Designing a minibinder against an Acinetobacter DUF2218 protein

A histidine, whose ring can both stack against other side chains and form hydrogen bonds, sat in a helix near several arginines and lysines on this target, a DUF2218 domain-containing protein from an unclassified Acinetobacter. The sequence used may represent only one domain of it.

Target sequence: MKTTTTIESSEALRIAKRLSNHWKHKFDVANTDDQYQIFMPKVTVELSIQPDQLHVSIVNKEEISLEELIRLENIVLDHINRMVQADYQVVWSRES

The starting design was a minibinder of 85 residues: GSEIDKKLAKLFRKYLKPYLKSAKVVDDDIEITMKDGFVYQFDPKVIANGGFSLLEDEHPEVLKALKDFMKEAKKAAKEDGSYNQ

All structures here were computed, and every statement about binding is a prediction drawn from a modeled interface, with nothing measured. Each candidate was made from the best design so far, called the reference, and compared with it. Mutations always refer to the binder. The starting design, which served as the first reference, could not be placed on the target with confidence.

1. The complex with the candidate carrying V to H at position 39 and F to Q at position 42 was predicted to bind about as tightly as the reference. Both mutations put polar side chains in place of hydrophobic ones on the binder's third strand. Neither design had a dependable pose, so the tie said little about either position, and the reference was kept.

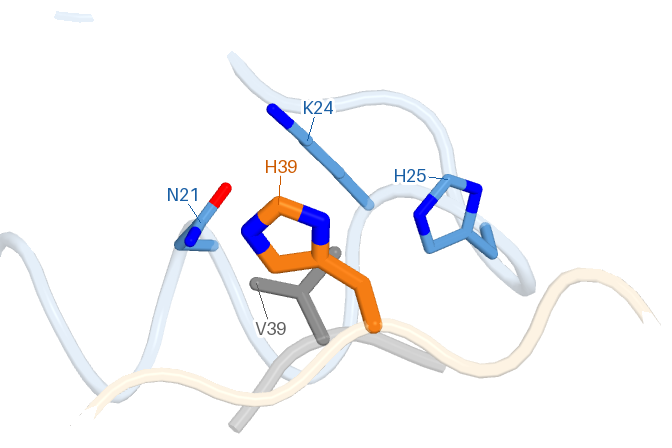
V to H at position 39 near target N21, K24 and H25, with the old side chain in gray, the new one in orange and target residues in blue. Here and below, any dashes link polar atoms that lie close in one sampled model; the text follows the consensus of the predictions, so the two can differ.

2. As for Y to R at position 40 and D to V at position 57, the binder was predicted to end up binding worse. The third strand traded an aromatic ring for a positive charge, and the third helix lost an acid. A more positive binder might suit a basic surface poorly, but no reliable pose supported that inference. Both mutations were dropped.

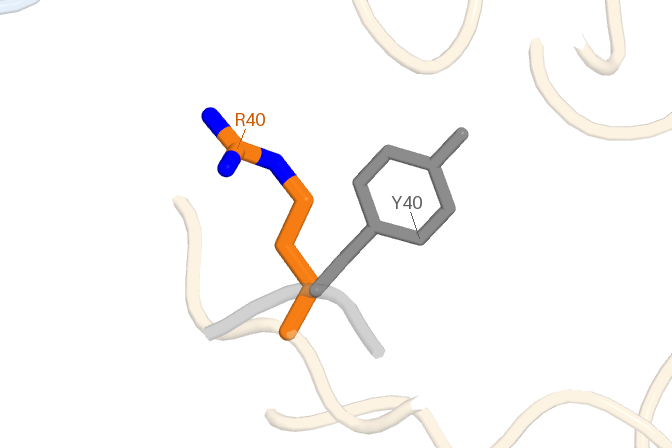
Y to R at position 40, with the old binder laid onto the new pose and no target residue close enough to draw.

3. The predicted effect of V to I at position 39 and D to N at position 43 was detrimental. The strand residue grew by one carbon, while the loop residue kept its shape and lost its charge. With the binder's placement still uncertain, no contact could account for the decline, and the reference stood.

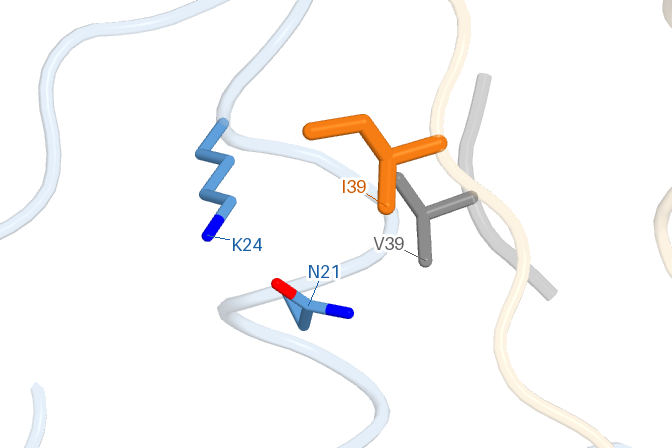
V to I at position 39, with target N21 and K24.

4. With Y to F at position 40 and F to Y at position 42, the modeled interaction suffered. In effect, a hydroxyl group moved from one aromatic ring of the third strand to another. This candidate also lacked a trustworthy pose, leaving the loss unexplained, and it was set aside.

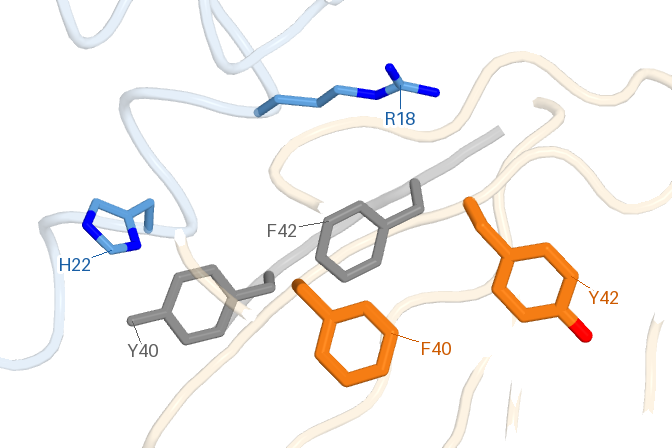
Y to F at position 40 and F to Y at position 42, with target R18 and H22.

5. Modeled next were Q to E at position 41 and L to F at position 54, which appeared to impair binding. They added an acid to the third strand and a bulky ring to the third helix. No convincing pose emerged, the effects of charge and bulk could not be separated, and the candidate was discarded.

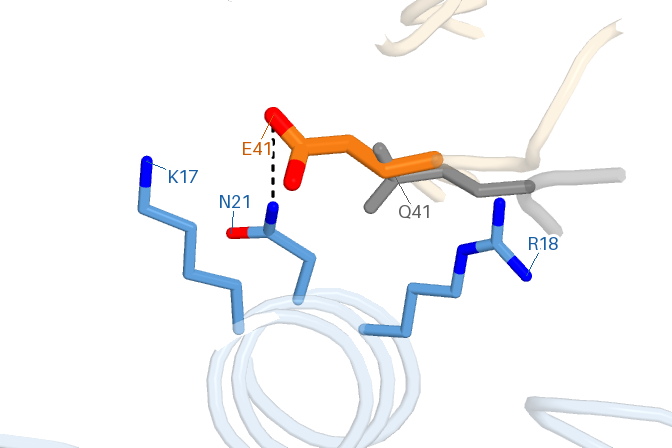
Q to E at position 41, with target K17, R18 and N21.

6. Following D to Q at position 27 and D to S at position 43, the complex showed impaired binding in the prediction. Each mutation neutralized an acid in a binder loop. Weaker attraction to the target's basic residues was a possible cause, although the pose remained too uncertain to show it. The reference did not change.

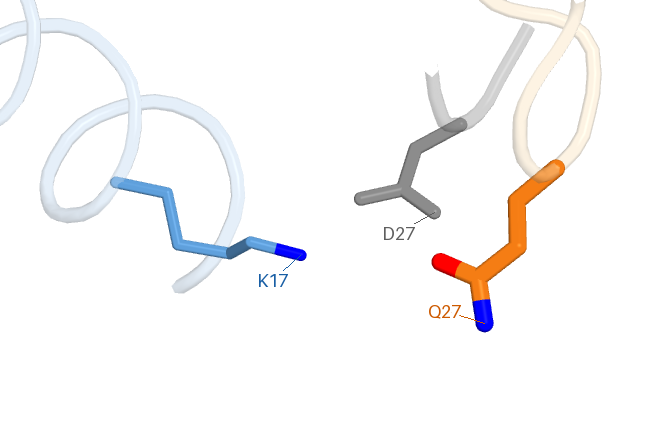
D to Q at position 27, with target K17.

7. The candidate with D to E at position 43 and L to D at position 54 was predicted to bind less tightly than the reference. One mutation lengthened a loop acid, and the other replaced a hydrophobic helix residue with a charged one. Again there was no settled pose to interpret, but extra negative charge was evidently not sufficient. Neither mutation was kept.

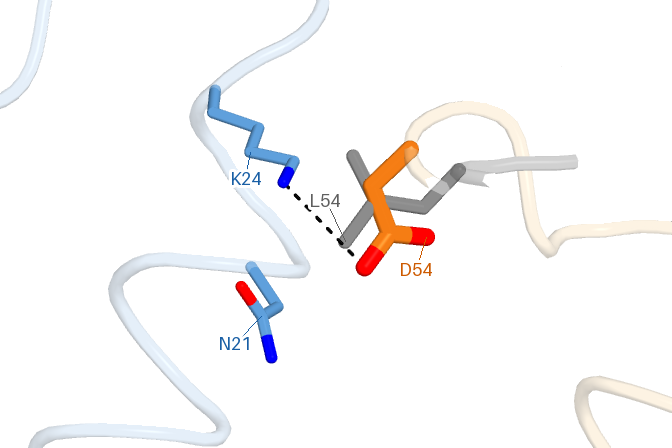
L to D at position 54 near target N21 and K24, with the old binder laid onto the new pose.

8. As for D to Y at position 43 and E to K at position 56, the binder was expected to bind worse. The loop acid became an aromatic residue, and a charge on the third helix was reversed. The docking stayed uncertain, and the starting design remained the reference. Every pair that altered D43 had now fared worse, which hinted that aspartate mattered there, though it had never been changed alone.

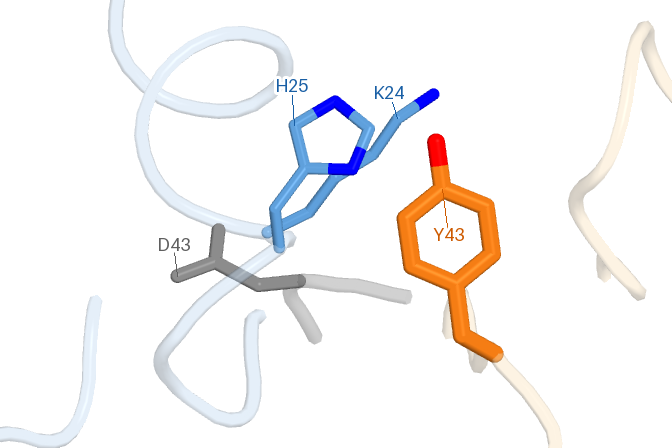
D to Y at position 43 near target K24 and H25, with the old binder laid onto the new pose.

9. The computed effect of F to V at position 38 and V to D at position 46 was favorable. The binder now took up a credible pose, in which V38 on the third strand rested against target H25 and D46 on the second helix grazed target Q85. The smaller valine may have let the strand approach more closely, or the added acid may have suited the basic surface. Neither could be credited separately, and both entered the new reference.

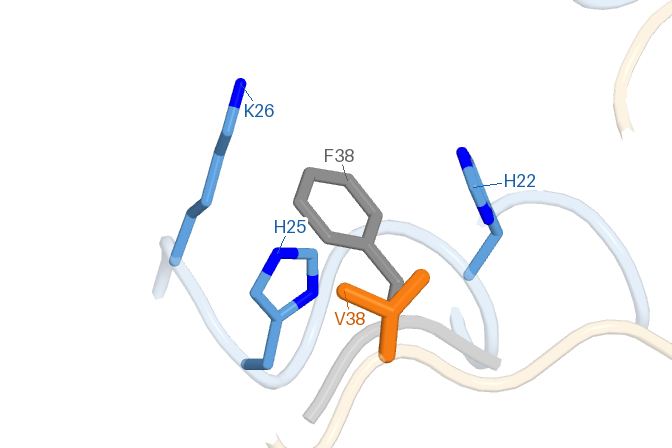
F to V at position 38, with target H22, H25 and K26.

10. With E to D at position 31 and E to Q at position 58, the predicted interaction suffered badly. In the reference, E31 on the second strand had hydrogen-bonded to target N21, and E58 on the third helix had lightly touched target H22. The candidate lost its defined pose altogether. The shorter aspartate may have failed to reach N21, or the charge at position 58 may have mattered more than its faint contact suggested. The reference was retained.

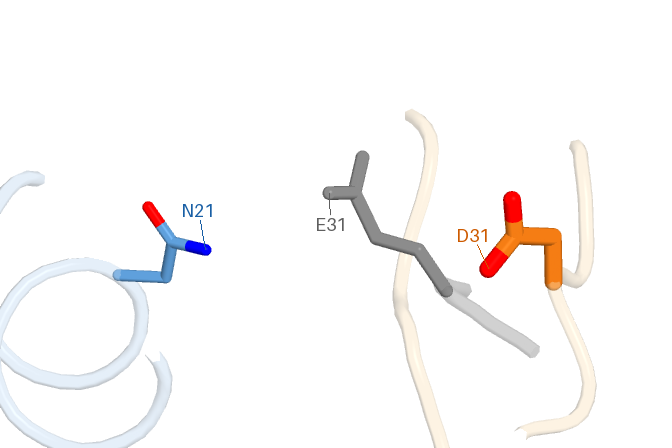
E to D at position 31, with target N21.

11. Here the model contained G to H at position 51 and E to L at position 58, and they appeared to impair binding severely. Binder G51, in a loop, had just brushed target Q85, as E58 had brushed target H22, and the candidate could no longer be placed reliably. Glycine allows backbone shapes that other residues resist, so histidine may have strained the loop. Losing the acid at position 58 was equally plausible as a cause. Both mutations were rejected.

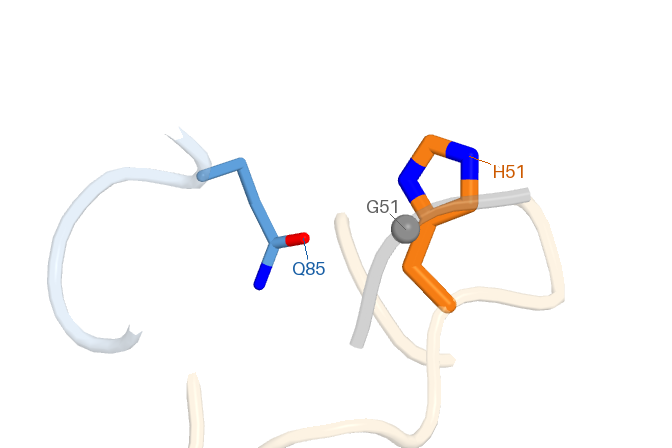
G to H at position 51, with target Q85.

12. Following E to Q at position 31 and Q to E at position 41, the complex showed improved predicted binding. Position 31 gave up its hydrogen bond to target N21 and kept only a slight contact, so that bond was dispensable in this setting. Binder E41 preserved the packing against target R18 and the hydrogen bond to N21 that Q41 had made, and it also packed against N21. The pair moved a negative charge from the second strand to the third, beside an arginine, which may explain the gain. The same mutation at position 41 had been part of a weaker design in candidate 5, with a different partner and no dependable pose. This candidate became the reference.

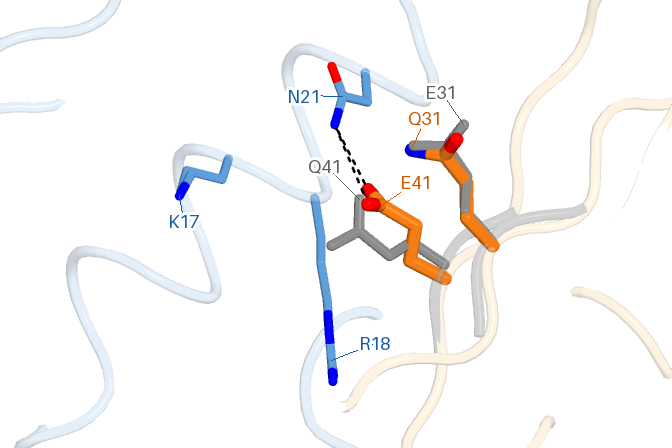
Q to E at position 41 and E to Q at position 31, with target K17, R18 and N21.

13. The candidate with Q to I at position 31 and E to I at position 58 was predicted to bind far less tightly than the reference. The old side chains had made only glancing contacts, Q31 with target N21 and E58 with target H22, yet replacing them left no reliable pose. Isoleucine cannot hydrogen-bond through its side chain, and its branched shape is less comfortable in a helix, so either property could have contributed. The reference stayed in place.

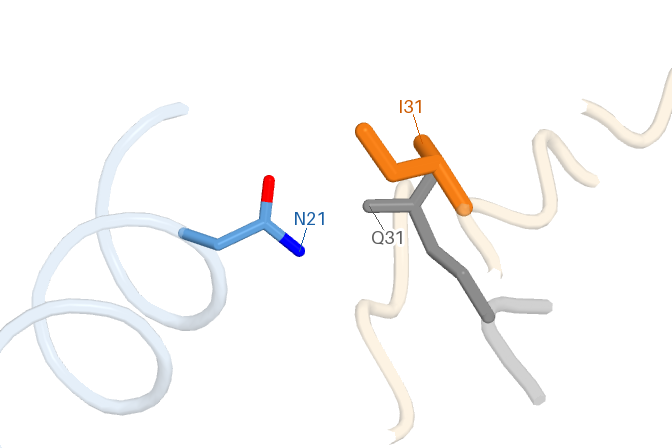
Q to I at position 31, with target N21.

14. As for E to K at position 56 and A to S at position 65, the binder was predicted to end up binding far better. Neither position, on the third and fourth helices respectively, held a steady contact with the target before or after. The interface changed elsewhere: binder D43 gained a salt bridge to target R14, D46 gained one to target R18, and E58 formed a hydrogen bond to target H22, while the backbone of binder S53 lost its hydrogen bond to target Q85. The mutations presumably acted indirectly, perhaps by adjusting how the binder sat, but the contacts did not reveal how. Lysine at position 56 had also appeared in the weaker candidate 8, so it was no guarantee of improvement. Both mutations were carried into the new reference.

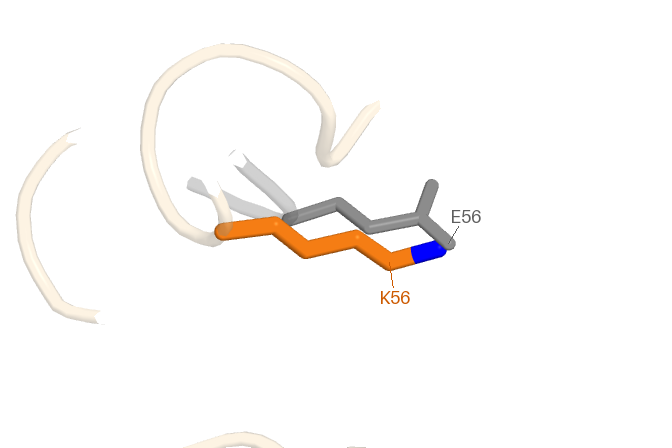
E to K at position 56, with no target residue close enough to draw.

15. The modeled effect of G to L at position 51 and E to A at position 58 was strongly detrimental. Alanine could not supply the hydrogen bond that E58 had made to target H22, and leucine added bulk where G51 had skimmed target Q85. The pose became unreliable, and the candidate was dropped. Glutamine, leucine, isoleucine and alanine at position 58 had all accompanied large losses. Their shared lack of a carboxylate suggested a need for the acid, although each had come with another mutation.

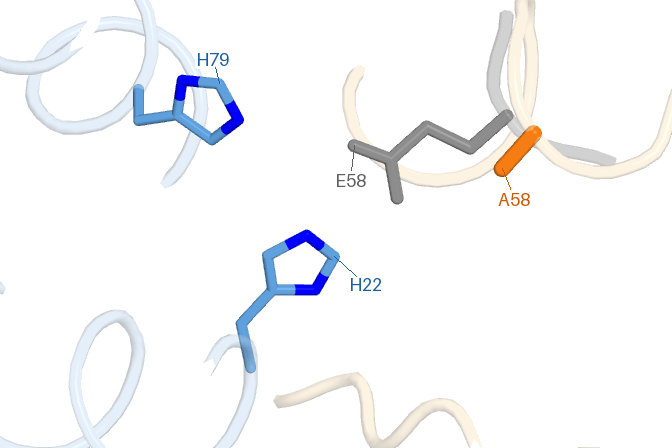
E to A at position 58 near target H22 and H79, with the variant laid onto the earlier design's pose.

16. With V to A at position 39 and D to Q at position 57, the computed interaction suffered greatly. Binder V39 had packed against target N21 and hydrogen-bonded through its backbone to target H22, while D57 had formed a salt bridge with target R82. No dependable pose survived. Alanine retains the backbone groups but offers less packing surface and favors strands less than valine does, and glutamine has no charge to pair with arginine. Either change could have loosened the interface, and neither was kept.

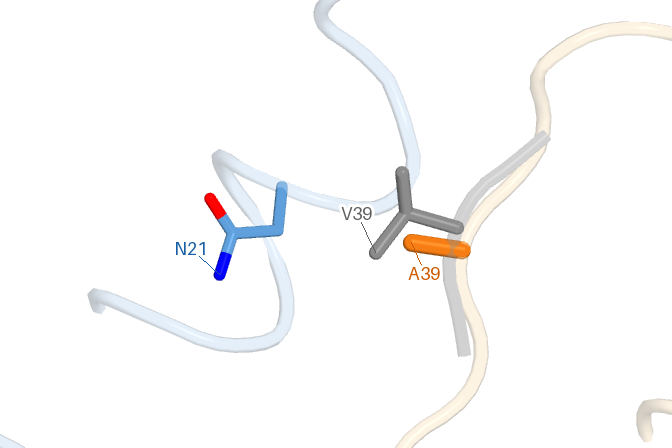
V to A at position 39, with target N21.

17. Modeled in this case were F to I at position 42 and D to I at position 46, and they appeared to weaken binding sharply. Binder F42 had made marginal contact with target R18, whereas I42 had no lasting contact with the target. Position 46 exchanged its salt bridge to R18 for packing against target Q85. That packing was probably poor compensation for the charge pair, though losing the phenylalanine may also have disturbed the binder's fold. The reference was unchanged.

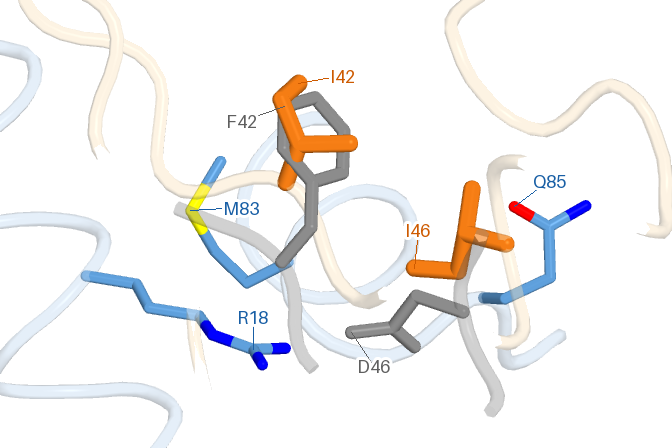
D to I at position 46 and F to I at position 42, with target R18, M83 and Q85.

The best design overall was candidate 14, which had a confidently modeled interface and was predicted to bind far better than the start. It carried E to Q at position 31, F to V at position 38, Q to E at position 41, V to D at position 46, E to K at position 56 and A to S at position 65.

Final sequence: GSEIDKKLAKLFRKYLKPYLKSAKVVDDDIQITMKDGVVYEFDPKDIANGGFSLLKDEHPEVLKSLKDFMKEAKKAAKEDGSYNQ

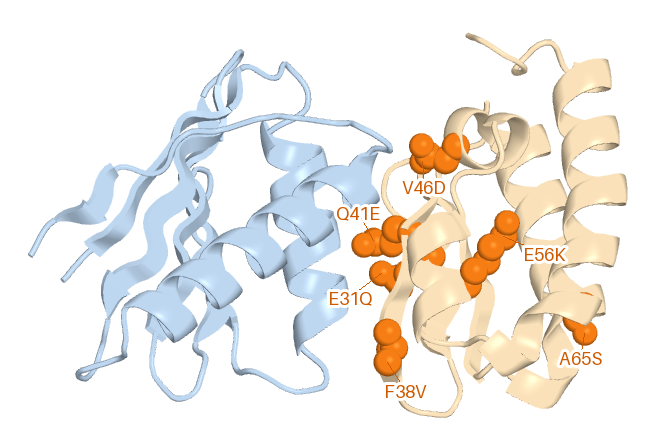
The whole final complex, with the target in pale blue, the binder in pale orange and the side chains that differ from the start as orange spheres.

The predictions favored a binder that met this target's basic residues with well-placed acids. Binder D27 paired with target K17, D43 with R14, D29 and D46 with R18, and D57 with R82. Placement seemed to matter more than net charge, since the large gain in candidate 14 came with an acid turned to lysine away from the interface.

They also favored a strand lying along the target's helix around N21 and H22. This used compact hydrophobic residues at binder positions 38 and 39, against target H25 and N21 respectively, with the backbone of position 39 bonded to H22. An aromatic Y40 lay against H22, and E41 lay against R18 while hydrogen-bonding to N21. From the third helix, the hydrophobic L54 nestled against target H22, H79 and R82, and E58 hydrogen-bonded to H22.

The changes to avoid, as far as predictions on paired mutations could show, were removing the acid at binder position 58, replacing the aspartates at positions 43, 46 and 57, shrinking V39, and putting a bulky side chain in place of G51.